An antibody Fv against sporulation protein YabP

The binder covers a surface of YabP, a clostridial sporulation protein, formed mainly by two stretches of strand and the loops that follow them. The target sequence may represent just one domain. All structures and outcomes here are model predictions, untested by experiment.

Target: MEEKTQTVTIEQQKKITMTSVESVDSFSTQQITLTVEGGRAVITGDALKIVNFSKTNGNFAAEGKISGLKYLGKRDKLAKRLFR

Starting design: VH: DVQLQESGPSLVKPSQTLSLTCSVTGDSITNDIWSWIRKFPGNRLEYMGYVDNSGNTEYNPSLKSRISITRDTSKNQYYLDLNSVTTEDTATYYCANSMLDYWGQGTLVTVSA VL: DIVLTQSPATLSVTPGNSVSLSCRASQSVRPVLHWYQQKSHESPRLLIKFASDLESGIPSRFSGSGSGTDFTLSINSVETEDFGMYFCQQALMFPSTFGGGTKLEIK

HC and LC mark the binder's heavy and light chains, and residues without either label belong to the target. Numbering is sequential along each chain. At the start, the HC lies over Phe27 to Gln31 and reaches Arg75, while the LC covers Lys49 to Lys55 along with Val24 and Phe27. Each variant is compared with the template, the best design up to that point.

LC R30Y and LC L92Y together outperform the starting design in silico. In CDR-L1, Tyr30 grazes Val51 as the arginine did, and in CDR-L3, Tyr92 takes over the leucine's place against Lys49. HC Glu58 also settles against Thr29. An aromatic ring can lie well along a lysine's hydrocarbon stem, but the contacts change little and neither substitution can be credited alone. Both enter the template.

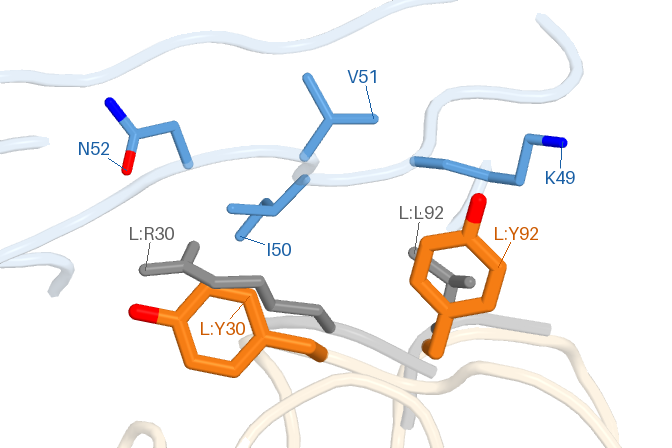
LC R30Y and L92Y near target Lys49, Val51 and Asn52, with old side chains gray, new ones orange and target residues blue. These views use one predicted model apiece and draw its polar contacts as dashes; the description keeps to bonds found in a majority of the models.

LC F94W leaves the prediction essentially level. Both rings at this CDR-L3 position only brush Thr29, so the extra bulk seems to find little use. The template keeps LC Phe94.

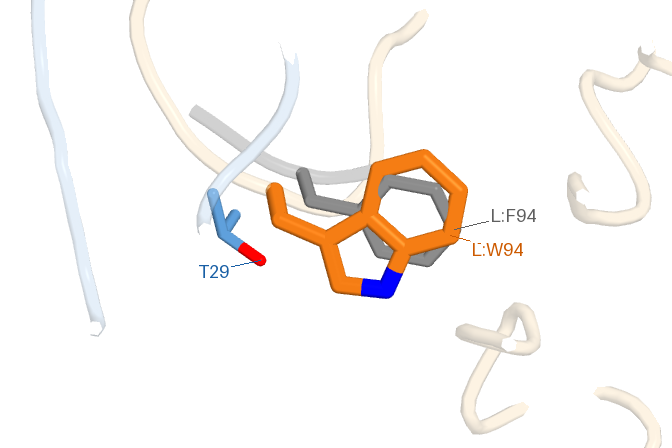
LC F94W beside target Thr29.

With LC Y92W, the design comes out far behind in the prediction. The tyrosine rests against Lys49, whereas the tryptophan variant cannot be placed reliably on the target. The larger ring may fit poorly, though there are no dependable contacts to confirm this.

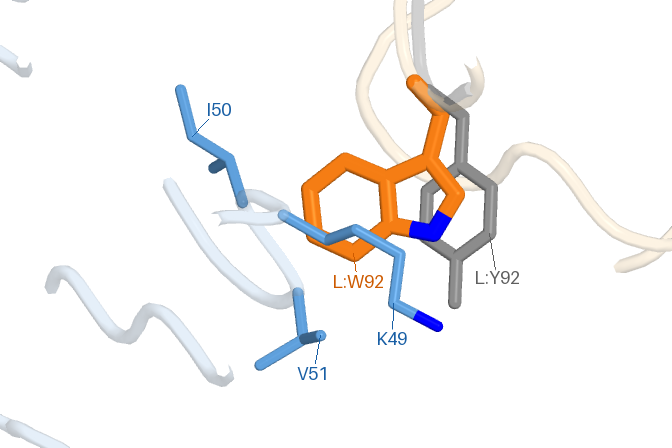
LC Y92W laid onto the earlier design's pose, near target Lys49, Ile50 and Val51.

The pair HC D32N and LC D53L underperforms heavily in silico. In the template, HC Asp32 in CDR-H1 lightly touches Asp25 and Ser26, and LC Asp53 in CDR-L2 lies against Lys55. The variant has no trustworthy binding mode. Losing a negative charge beside the lysine could contribute, but the two effects cannot be separated.

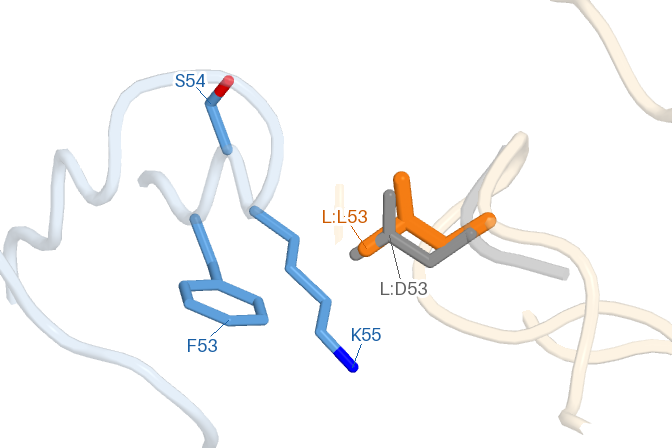
LC D53L near target Phe53, Ser54 and Lys55.

HC N53G makes no clear difference to the outcome. Removing this CDR-H2 side chain costs a hydrogen bond to Gln31, and HC Asn31 loses its backbone bond to Arg75. Meanwhile, HC Tyr50 bonds to Gln30, HC Ser98 bonds to the Phe27 backbone and HC Ile33 meets Ser28. Gains and losses may cancel, and the asparagine stays.

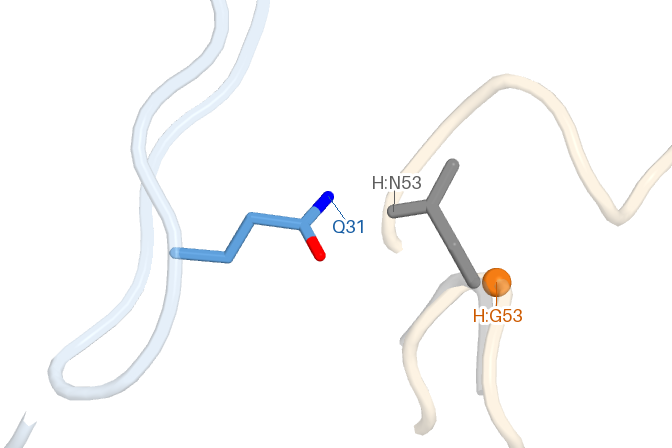
HC N53G beside target Gln31.

LC S56D performs on a par with the template. Neither serine nor aspartate at this CDR-L2 position keeps hold of the target, so the added charge appears to lack a partner. The HC Ser98 bond to the Phe27 backbone turns up again without evident benefit, and the substitution is dropped.

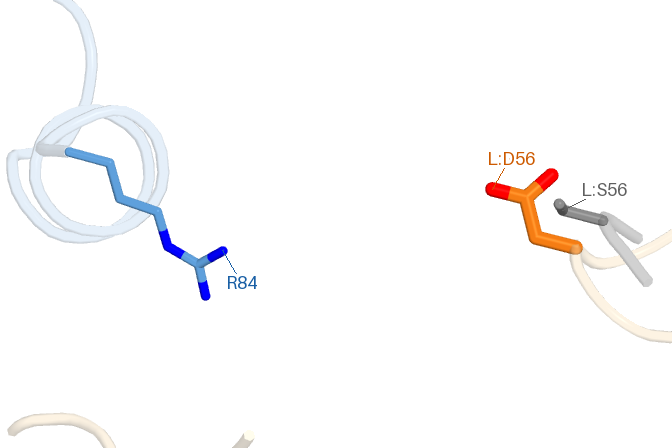
LC S56D shown with target Arg84.

Combining LC F50V with LC F94P puts the design far behind in the prediction, with no reliable placement on the target. LC Phe50 in CDR-L2 normally sits against the hydrophobic Val24, Ile50 and Phe53, whereas LC Phe94 only skims Thr29. A valine too short to cover that patch is a plausible cause, although proline could also distort CDR-L3.

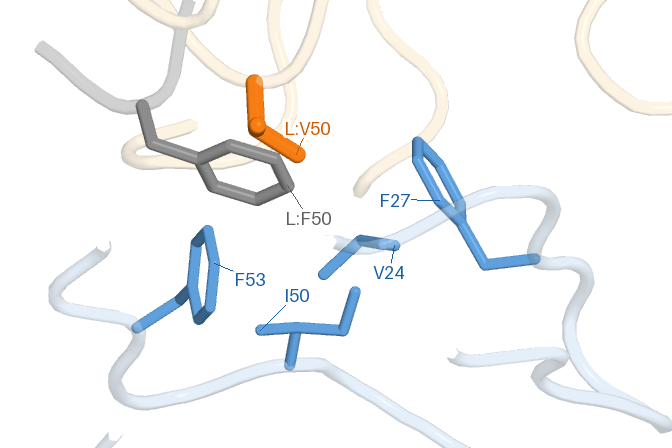
LC F50V near target Val24, Phe27, Ile50 and Phe53.

LC P31N comes out ahead in the prediction. The CDR-L1 proline lay against Ile50, Val51 and Asn52 but had no hydrogen-bonding side chain. Asparagine stays against Asn52 and forms hydrogen bonds to it and to the Phe53 backbone, which suggests that a short amide suits the polar groups along this strand. LC Tyr30 closes onto Val51, HC Ile33 meets Ser28 and HC Ser98 bonds to the Phe27 backbone, while LC Val32 leaves Phe27. This variant becomes the template.

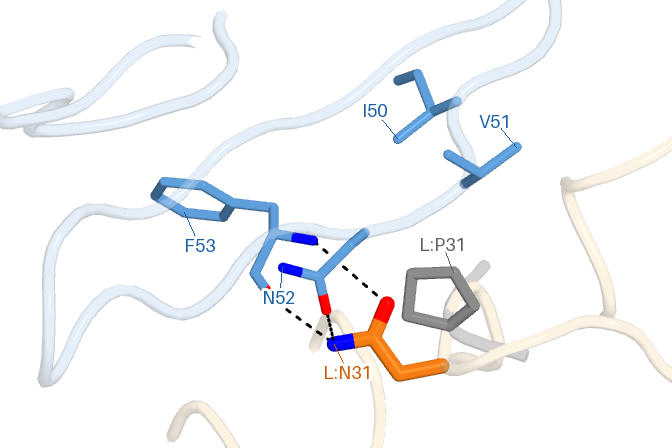
LC P31N along target Ile50, Val51, Asn52 and Phe53.

On this template, LC Y92W underperforms in silico. The complex is modelled this time with tryptophan against Lys49 and Val51, the same partners the tyrosine has. The contacts do not explain the deficit, but tryptophan has now trailed tyrosine in two backgrounds.

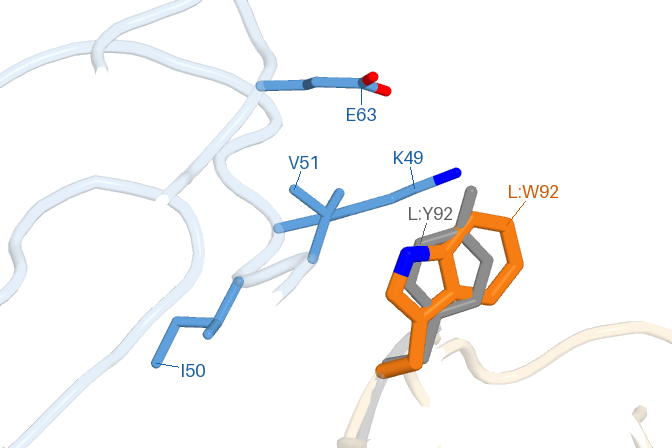
LC Y92W near target Lys49, Val51 and Glu63.

LC Y92E falls far behind in the prediction. The tyrosine's packing with Lys49 and Val51 gives way to a complex too uncertain to interpret. Although glutamate might seem a natural partner for lysine, the site probably values a nonpolar surface more than an opposite charge.

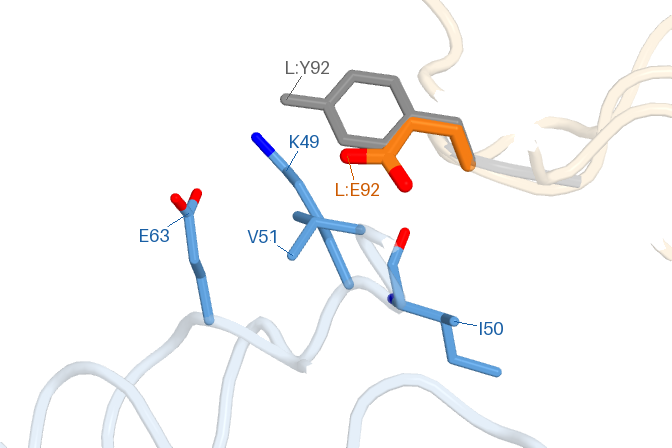
LC Y92E laid onto the earlier design's pose, near target Lys49, Val51 and Glu63.

The LC D53V variant underperforms the template in silico. Aspartate here both lies against Lys55 and accepts a hydrogen bond from its backbone. Valine preserves the packing but offers neither an acceptor nor a negative charge, which likely accounts for the drop.

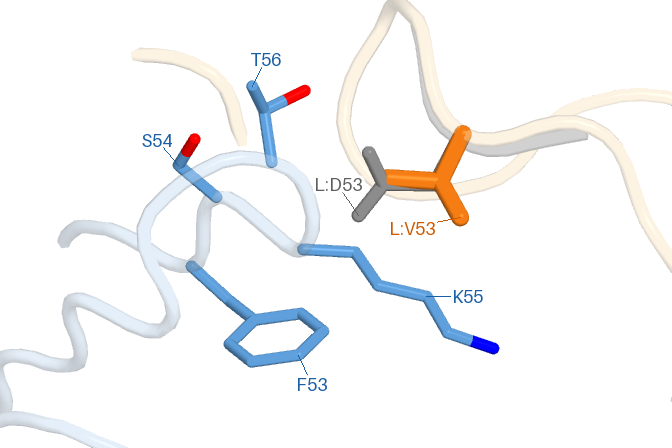
LC D53V beside target Ser54, Lys55 and Thr56.

HC E58D with LC N31K comes out behind in the prediction. The shorter aspartate in CDR-H2 loses the glutamate's hydrogen bond and packing with Thr29, retaining only a glancing touch. The lysine gives up the asparagine's bonds to Asn52 and the Phe53 backbone and merely grazes Val51. HC Met99 gains Ser26, but HC Asn31 loses its backbone bond to Arg75 and LC Tyr92 leaves Val51. Either substitution, or both, could be responsible.

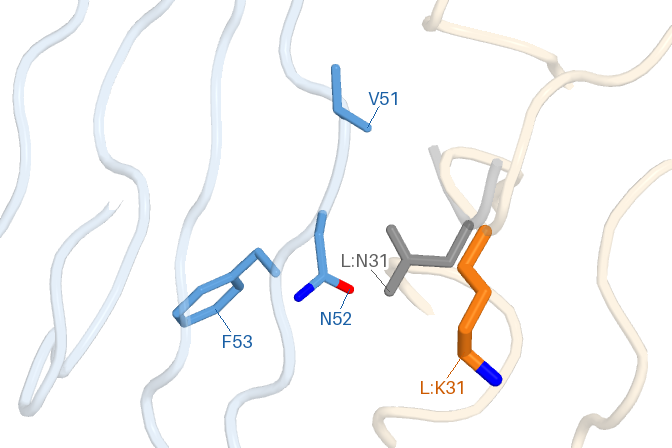
LC N31K near target Val51, Asn52 and Phe53.

LC D53Y also underperforms in silico. Tyrosine spreads over Ser54 and Lys55 and hydrogen-bonds to Ser54, yet the bond to the Lys55 backbone is gone. As with valine, the result suggests that this bond, or the charge, matters more than nonpolar contact. LC Asp53 remains.

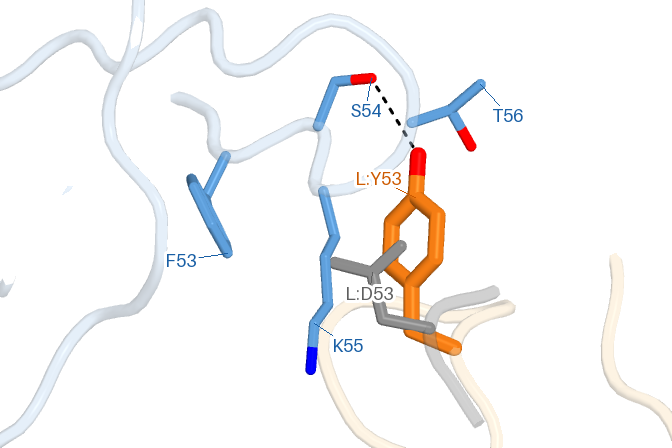
LC D53Y beside target Ser54, Lys55 and Thr56.

HC I33T outperforms the template by a wide margin in silico. Isoleucine in CDR-H1 lay across Ser26, Phe27 and Ser28, and the smaller threonine instead hydrogen-bonds to the Phe27 backbone. In CDR-H2, HC Asp52 now meets and bonds to Ser28 and HC Asn56 reaches Gln30, while LC Tyr92 loses Val51. The likely reading is that the hydroxyl satisfies a backbone group and the reduced bulk lets the neighbouring loop approach. The substitution is carried forward.

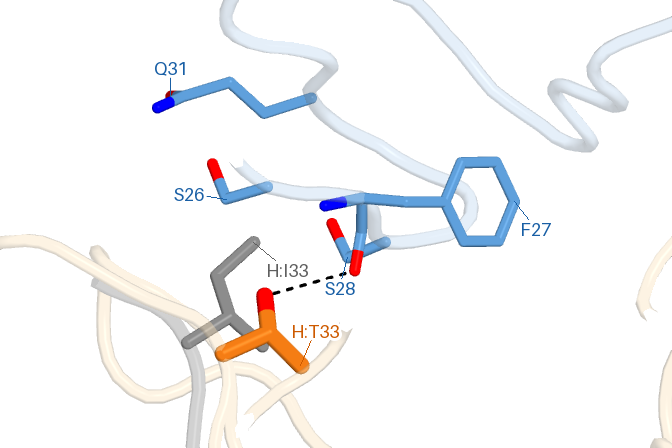
HC I33T near target Ser26, Phe27, Ser28 and Gln31.

HC G26F ends up roughly even with the new template. The CDR-H1 glycine makes a backbone-to-backbone hydrogen bond with Phe83, and phenylalanine trades this for a faint contact with Leu78. That bond therefore seems dispensable, though the glycine is kept.

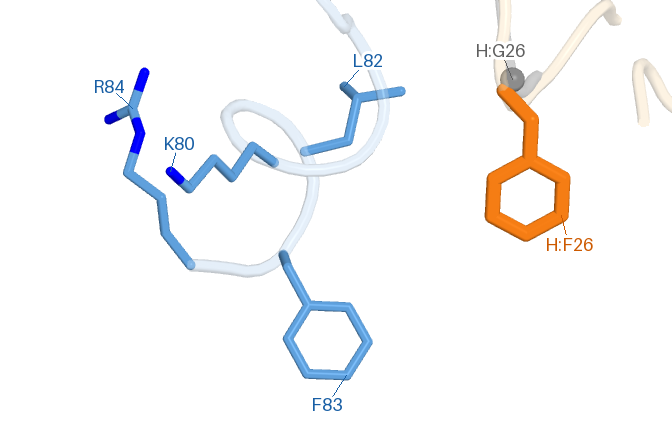
HC G26F near target Lys80, Leu82, Phe83 and Arg84.

Together, LC V32I and LC Y92S come out behind in the prediction. Isoleucine in CDR-L1 adds Asn52 to the valine's contacts with Ile50 and Val51, while LC Asn31 stops packing against Asn52. Serine only skims Lys49 and Ile50, leaving the tyrosine's packing unreplaced. HC Asp27 gains a salt bridge to Arg75 and HC Ser98 meets Ser26. Crowding at Asn52 and the missing ring are both possible causes.

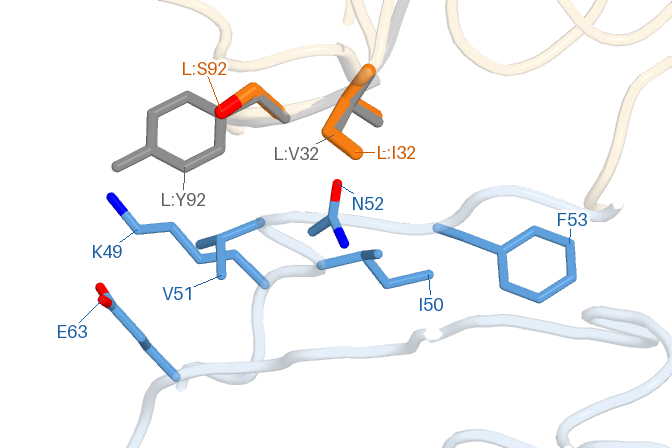
LC V32I and Y92S along target Lys49, Ile50, Val51 and Asn52.

LC K49L leaves the outcome about unchanged. This framework lysine is at the very edge of Val24, and leucine makes no lasting contact, so the position appears peripheral. The template is retained.

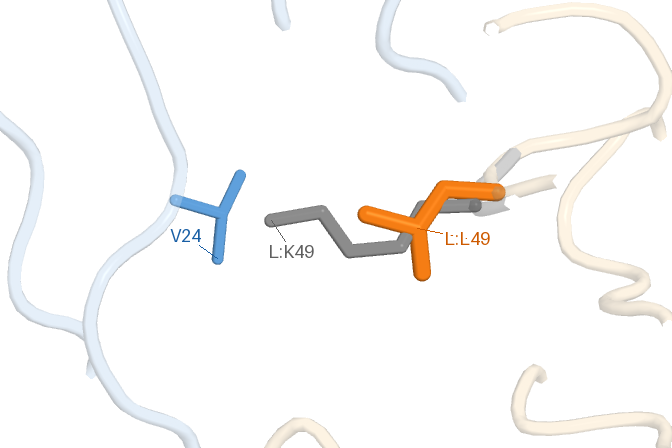
LC K49L near target Val24.

The best design overall carries HC I33T and LC R30Y, P31N and L92Y. It far outperforms the starting design in silico, and its interface is predicted with confidence.

Final design: VH: DVQLQESGPSLVKPSQTLSLTCSVTGDSITNDTWSWIRKFPGNRLEYMGYVDNSGNTEYNPSLKSRISITRDTSKNQYYLDLNSVTTEDTATYYCANSMLDYWGQGTLVTVSA VL: DIVLTQSPATLSVTPGNSVSLSCRASQSVYNVLHWYQQKSHESPRLLIKFASDLESGIPSRFSGSGSGTDFTLSINSVETEDFGMYFCQQAYMFPSTFGGGTKLEIK

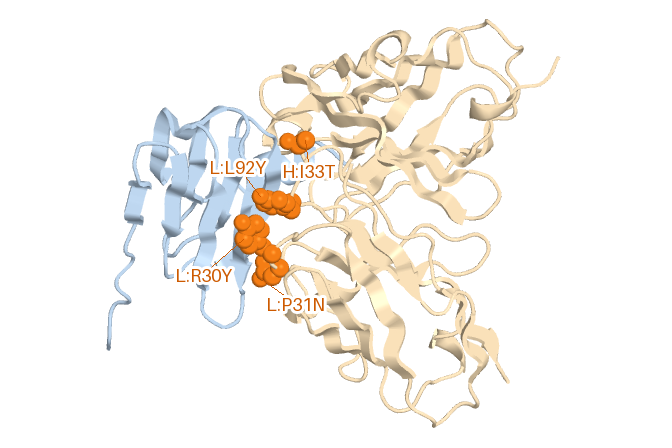
The final complex, with the target pale blue, the binder pale orange and side chains that differ from the start as orange spheres.

The predictions favor short polar side chains where the target offers its backbone. The clearest cases are HC Thr33 at Phe27, LC Asn31 at Asn52 and Phe53, and LC Asp53 at Lys55. Each does better than the more hydrophobic alternatives tried. HC Ser98 also bonds to the Phe27 backbone, and HC Tyr50, Asp52, Asn56 and Glu58 form a polar network over Ser28 to Gln30.

Aromatic rings belong beside these bonds in the favored design, with LC Phe50 on Val24, Ile50 and Phe53, LC Tyr30 on Val51 and LC Tyr92 on Lys49. Only LC Tyr92 is tested by single substitutions, and these argue against tryptophan and glutamate. Shrinking LC Phe50, LC Tyr92 or HC Glu58, or placing lysine at LC position 31, also looks unwise, although that evidence comes from paired changes. The single substitutions tried at HC positions 26 and 53 and LC positions 49, 56 and 94 bring no predicted gain.